Mutations of a minibinder against jerboa colipase-like protein 2

The target was colipase-like protein 2 from Jaculus jaculus, and the sequence used may represent a single domain. Its binding site was formed mostly by loops, which presented hydrophobic side chains alongside several charged ones. All structures and binding effects described here were computed rather than measured.

Target sequence: NIGDRCSHHTECLSACCLLDLDRRGAFCSSKAGRGMSCLPQTRAAINFICPCRMGLTCTSKDMICPRRCHLI

Starting minibinder, 85 residues: GKRIRLSPKILDLIRKAARRNGIPLAPDIEGEGIANSEKVKYVSAKGLISIQPIKRSKDTVTFVLEVEDNGETIHVAEKVPLAPQ

Folding the sequences together gives this model.
Amino acid sequence: NIGDRCSHHTECLSACCLLDLDRRGAFCSSKAGRGMSCLPQTRAAINFICPCRMGLTCTSKDMICPRRCHLI
Amino acid sequence: GKRIRLSPKILDLIRKAARRNGIPLAPDIEGEGIANSEKVKYVSAKGLISIQPIKRSKDTVTFVLEVEDNGETIHVAEKVPLAPQ
């Protein structure tokens, strides 16, 4: 259901309900792959950035470097 | 999302993140963002975990902040204007 409008990440097969500032809504989106920007999933319904796919860890070097997905 | 206020220290860190990413910001950015939590009214640098840009348009850039508040991690998005070109 990638591309479907959503209100909560649990509605998405991908488990990411990503806010789209241009379309003024949130849409089911793929989880982040290796090297892509990410944030860990929280309890909130809407994702501002998707978490990493299984097998990847979402880390950064410091506070102001983007978190990115790395192989575990 | 709930509108919240961001401390001056957070704004300084957004400026630092922008400089590291080569993003020229307008000089007087405001300290307001949108949180993914209803419970938070104010965010200071005390609980800040990370800052990163996620989207750049013609006139603006959006940063997402990861913040710990009362044992819960929340995310805040702040759209800030780019320097005029």
């Amino acid at each position: 259901n990638i591309g479907d409008r959503c209100s909560h990440h649990t509605e998405c097969l991908s488990a990411c309900c990503l806010l789209d500032l241009d379309r003024r809504g949130a849409f089911c989106s793929s989880k982040a792959g290796r090297g892509m920007s990410c944030l860990p999933q929280t309890r909130a319904a809407i994702n501002f950035i998707c978490p990493c796919r299984m097998g990847l860890t979402c880390t950064s070097k410091d506070m102001i470097c983007p978190r990115r997905c790395h192989l575990i | 999302g709930k509108r919240i206020r961001l401390s001056p220290k957070i704004l300084d860190l957004i400026r630092k993140a922008a400089r590291r990413n080569g993003i020229p910001l307008a000089p007087d950015i405001e300290g307001e963002g949108i949180a993914n939590s209803e419970k938070v009214k104010y965010v200071s640098a005390k609980g800040l975990i990370s800052i990163q840009p996620i989207k750049r348009s013609k006139d603006t850039v959006t940063f997402v902040l990861e913040v710990e508040d009362n044992g819960e991690t929340i995310h805040v998005a702040e759209k800030v204007p780019l320097a005029p070109q």

In the starting model, binder K16, A17 and R20 in helix 1 lay against target I64, and R20 formed a salt bridge with target D62. In strand 1, binder I51 made a backbone hydrogen bond with target M63, and binder K55 paired with target D22. Binder strands 2 and 3 covered target L21, L39, T42, F48 and I49. Each round was made from, and compared with, the best design so far, termed the reference.

In round 1, S50I, E66W and T73L together appeared to impair predicted binding severely. Binder E66 in strand 2 had rested on target L39 and formed a salt bridge with R67. Binder S50 in strand 1 had grazed target L39, M63 and R67, and binder T73 in strand 3 had met target T42. The variant could not be placed reliably. Loss of the charge pair and crowding were plausible causes, but no mutation was isolated.

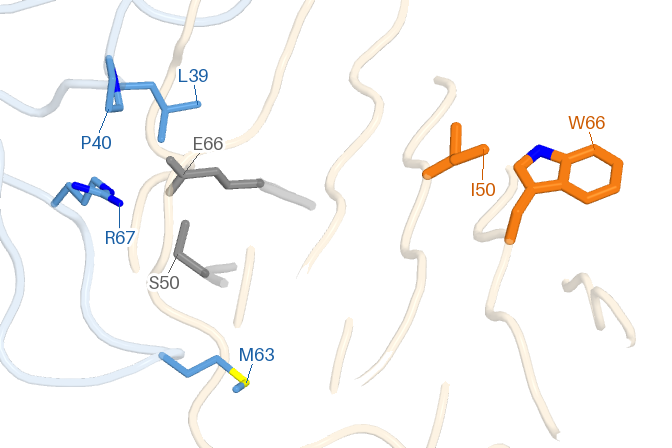
E66W and S50I overlaid on the earlier pose near target L39, P40, M63 and R67, with old side chains gray, new ones orange and target residues blue. These views use one predicted model apiece and draw its polar contacts as dashes; the text goes by what most predictions agree on, which may be fewer bonds.

Round 2 introduced A35K, with which the reference was predicted to be roughly matched as a binder. Binder A35, in a loop, had only brushed target F48, and the lysine found no stable partner. Elsewhere, binder K55 gained target L21, binder V64 exchanged target I49 for L39, and binder E66 lost its packing on L39. The mutation was not retained.

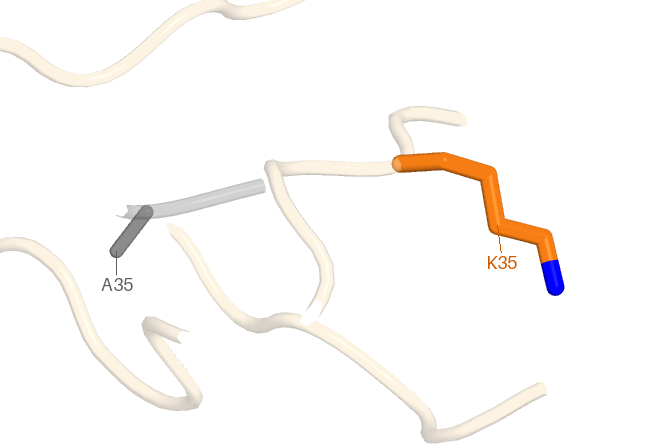
A35K, with the old binder overlaid on the new pose and no target residue near enough to draw.

Round 3 combined I34F, N36I and S37D, and the modelled hold on the target was tighter. In this binder loop, F34 packed against target F48, which I34 had scarcely reached. Binder I36 met target I46 and F48, whereas N36 had met A44 and F48, and binder D37 gained a marginal contact with target A45. Binder I54, K55 and V64 also picked up target F48, L21 and L39, respectively. Fuller coverage of hydrophobic surface probably helped, although this round could not apportion the gain. All three mutations entered the reference.

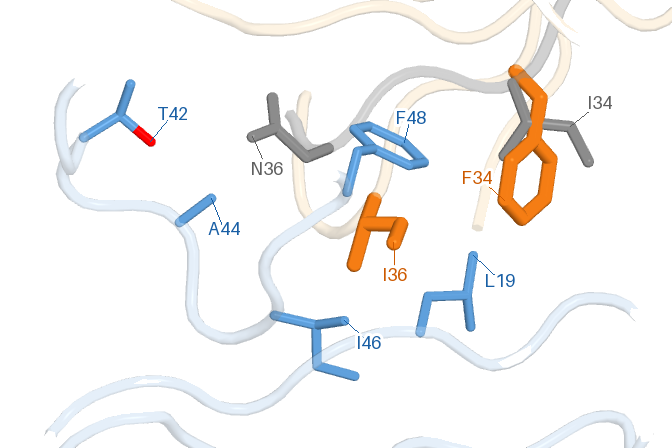
N36I and I34F with target L19, T42, A44, I46 and F48.

In round 4, K16F, L48A and V64K appeared to weaken predicted binding greatly. Binder V64 in strand 2 had sat among target L39, F48 and I49, binder loop residue L48 had leaned on target M63, and binder K16 had been at the edge of target I64. No dependable complex was obtained. Burying a lysine among nonpolar groups could have been costly, as could shortening the leucine.

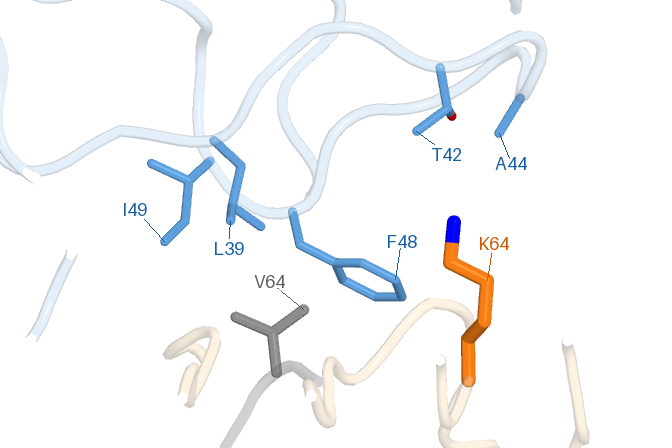
V64K overlaid on the earlier pose, with target L39, T42, A44, F48 and I49.

Round 5 tested T73G alone, and the reference was predicted to remain by far the better binder. Binder T73 had made only light contact with target T42, so the contacts did not explain why the variant lacked a credible bound position. Glycine is poorly suited to strands and may have destabilized strand 3.

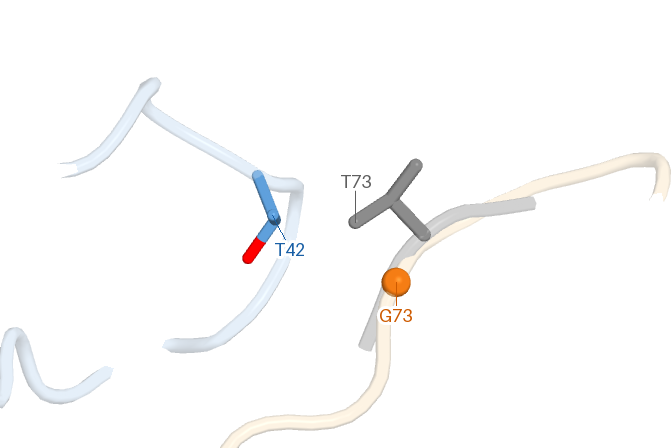
T73G with target T42.

The mutation in round 6 was S50H, and the computed hold was looser. Where the serine had made glancing contacts, the histidine hydrogen-bonded to the backbone of target M63 and C65 and packed against M63 and R67. Binder F34 gained target L19 and binder Q52 gained target L39, while binder E66 lost L39. The cost of accommodating a larger polar ring may have outweighed the added contacts.

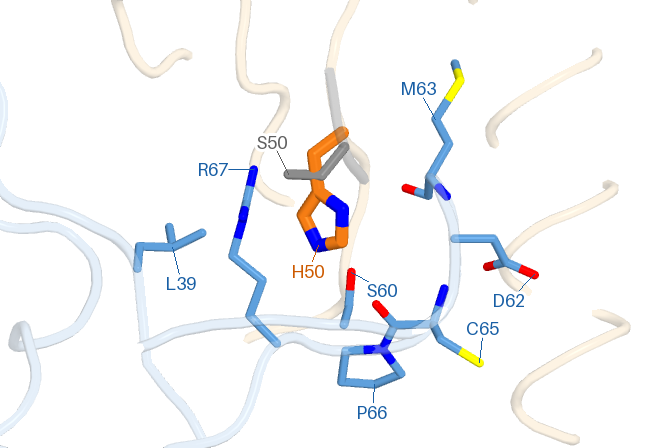
S50H with target L39, D62, M63, C65, P66 and R67.

In round 7, Q52S appeared to impair predicted binding. Binder Q52 in strand 1 had hydrogen-bonded to the backbone of target C38 and R67 while lying against I49 and P66. Serine kept only the contact with P66, which binder P53 now also met. It was presumably too short to bridge the two stretches of target backbone.

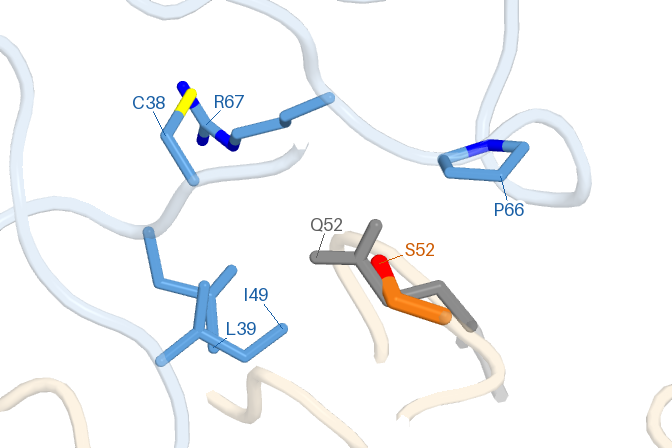
Q52S with target C38, L39, I49, P66 and R67.

With R56E in round 8, the reference was predicted to be outperformed. Neither residue at this strand 1 position touched the target consistently, and the only new contact was between binder I36 and target A44. The contacts thus offered little explanation, though reversing a charge beside binder K55 might have improved the local electrostatics. R56E was carried forward in the new reference.

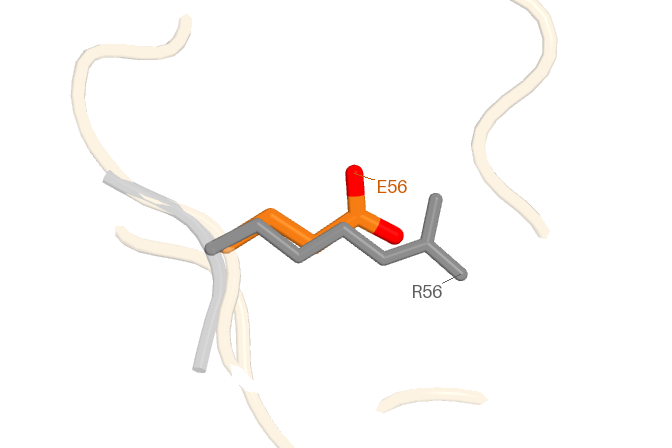
R56E, with no target residue near enough to draw.

Round 9 made the mutation A35V, and the modelled hold loosened. The valine lost the alanine's faint contact with target F48, and neighboring binder I36 left target A44. Because lysine had been tolerated here in the starting design, size alone was an unlikely cause. A β-branched residue may have suited the mutated loop poorly.

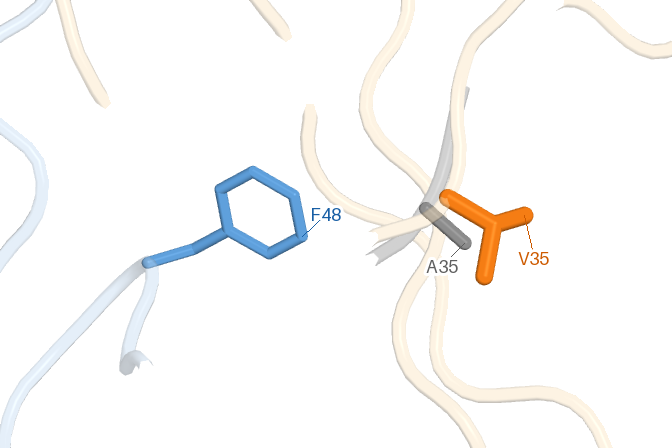
A35V with target F48.

In round 10, I36D appeared to reduce predicted binding. The aspartate still met target A44 and F48 but no longer I46, and binder I54 lost target F48. This single mutation suggested that the patch preferred a nonpolar partner, since a carboxylate would shed water there with little compensation.

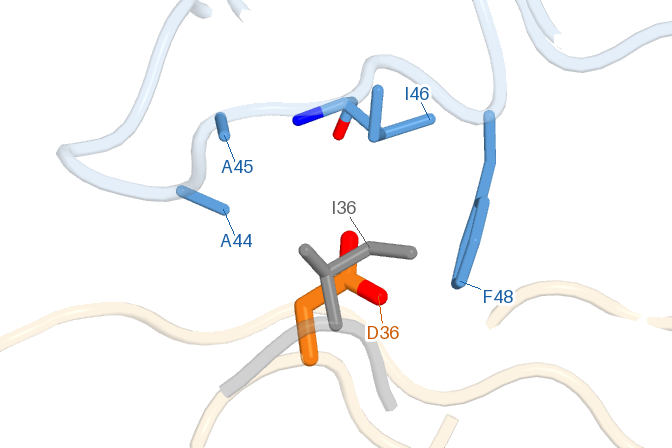
I36D with target A44, A45, I46 and F48.

Round 11 joined I36D with Q52T and V64I, and the reference was expected to be much the stronger binder. Binder D36 again lacked target I46. Binder T52 stayed against target I49 and P66 without the glutamine's hydrogen bonds, and binder I64 added target I49 to L39 and F48. The binder shifted, with its I54 leaving target F48 and its K55 and T62 leaving target L21. The penalty exceeded that of I36D alone, implicating one or both of the other mutations.

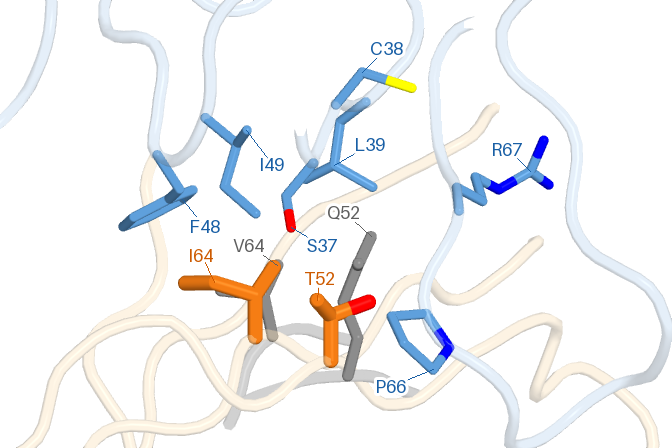
Q52T and V64I with target C38, L39, F48, I49, P66 and R67.

The mutations in round 12 were A17K, I36S and V64I, and the computed hold was far looser. Binder A17 had packed against target I64, whereas the lysine only skimmed target I64, C65 and P66. Binder S36 retained only target F48, and the isoleucine at binder position 64 traded target L39 for I49. Binder F34 and T73 gained packing, and binder K79 paired with target D22. However, binder R20 lost its salt bridge to target D62, and binder L48 and I51 lost their packing and backbone hydrogen bond, respectively, with target M63. The longer residue in helix 1 may have pushed that target loop away, but it was not tested alone.

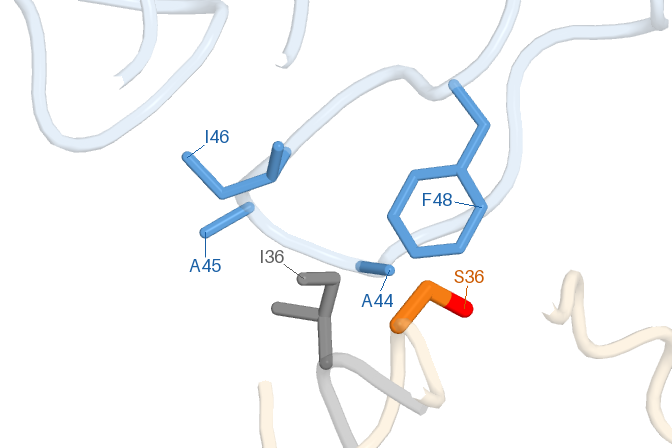
I36S with target A44, A45, I46 and F48.

In round 13, K16M, L48I and E66F appeared to damage predicted binding badly. The original binder residues had contacted target I64, M63 and L39, respectively, and the variant had no reliable placement. As in round 1, an aromatic residue replaced the glutamate that paired with target R67, although the accompanying mutations again prevented a firm attribution.

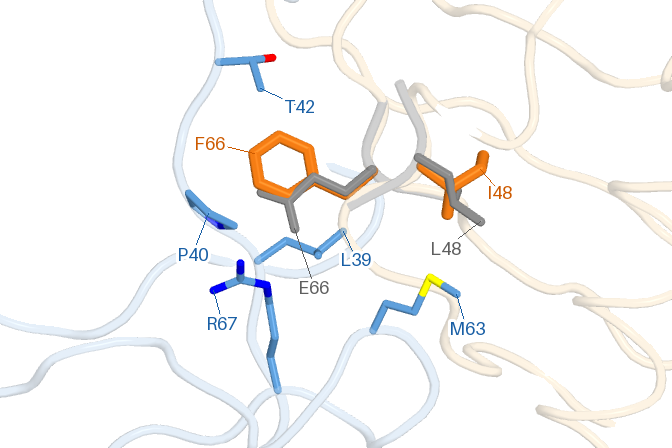
E66F and L48I with target L39, P40, T42, M63 and R67.

Against A77K in round 14, the reference was predicted to remain the better binder. Binder A77 in strand 3 had rested on target F48. The lysine kept that contact and reached target L19 and L21, but binder F34 and I54 both lost F48. A long, charged side chain seemed to displace better partners from this hydrophobic surface.

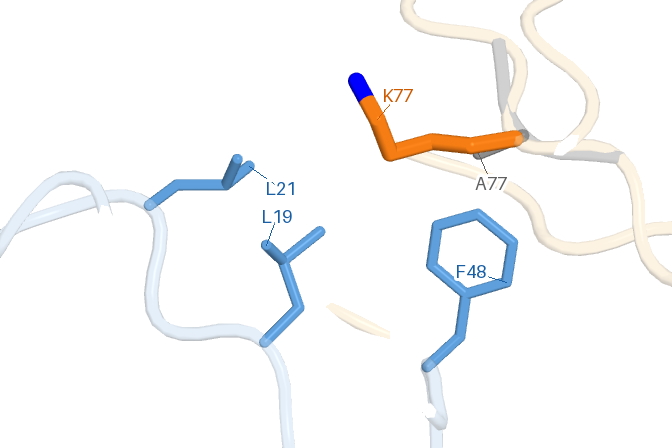
A77K with target L19, L21 and F48.

Round 15 comprised K16Y, S50F and H75Y, and the modelled hold was much looser. Binder H75 in strand 3 had fitted among target L39, T42 and F48, binder K16 had lain on target I64, and binder S50 had lightly touched target L39, M63 and R67. The bound position of the variant was uncertain. The larger rings may have overfilled the interface, consistent with the result for S50H.

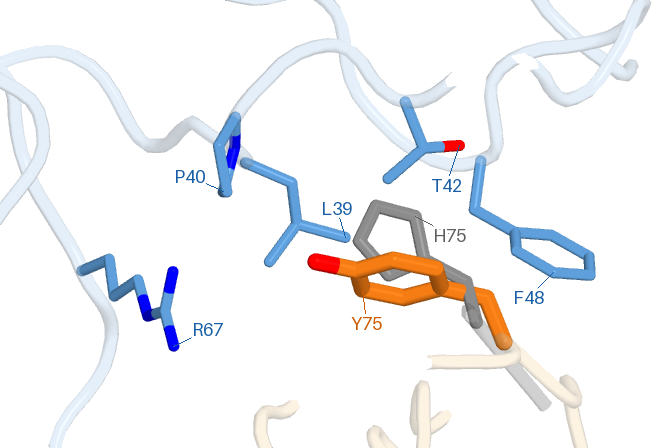
H75Y with target L39, P40, T42, F48 and R67.

In round 16, V76L appeared to impair predicted binding sharply. Both residues at this strand 3 position merely grazed target F48, and the only contact lost was between binder I36 and target A44. This did not account for so large an effect, which might instead have reflected disturbed packing within the binder.

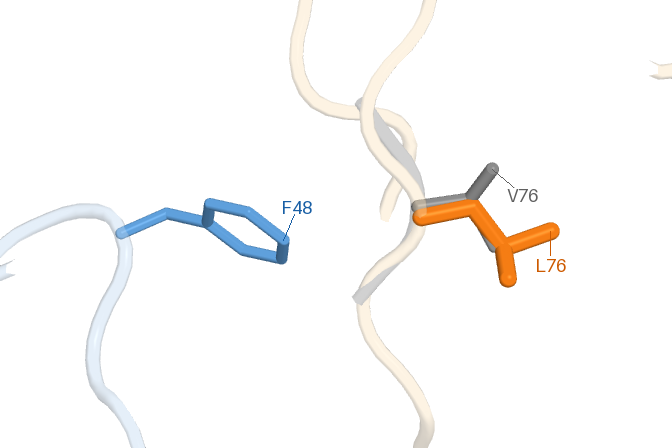
V76L with target F48.

The best design overall was that of round 8, carrying I34F, N36I, S37D and R56E. It was predicted to bind far better than the starting design, and its interface was modelled with confidence.

Final sequence: GKRIRLSPKILDLIRKAARRNGIPLAPDIEGEGFAIDEKVKYVSAKGLISIQPIKESKDTVTFVLEVEDNGETIHVAEKVPLAPQ

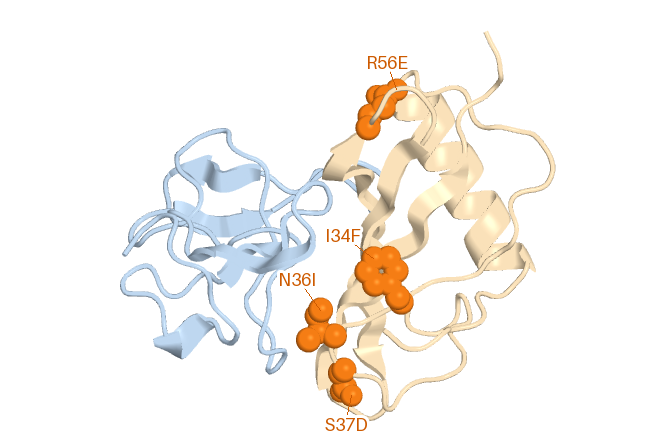
The final complex, with the target pale blue, the binder pale orange and side chains that differ from the start shown as orange spheres.

Taken together, the predictions favored nonpolar coverage of target F48 and the nearby L39, A44, I46 and I49. The binder supplied this with an aromatic residue at 34, isoleucines at 36 and 54, valine at 64 and a small residue at 77, alongside H75. They also favored a glutamine at binder position 52, long enough to reach the target backbone, and glutamate over arginine at 56, away from direct contact. The best model held target M63 and I64 through binder helix 1, L48 and the I51 backbone. It kept salt bridges from binder R20, K55 and E66 to target D62, D22 and R67, although none was tested in isolation.

The predictions disfavored aspartate at binder position 36, lysine at 77, shorter residues at 52 and bulkier ones at 50, even where contacts were added. Aromatic residues at 66 and replacements at 16, 17, 48, 64 and 75 fared poorly, but were tried only in combinations. The predictions also favored keeping binder A35, T73 and V76 over valine, glycine and leucine, respectively, despite the scant contact these positions made with the target.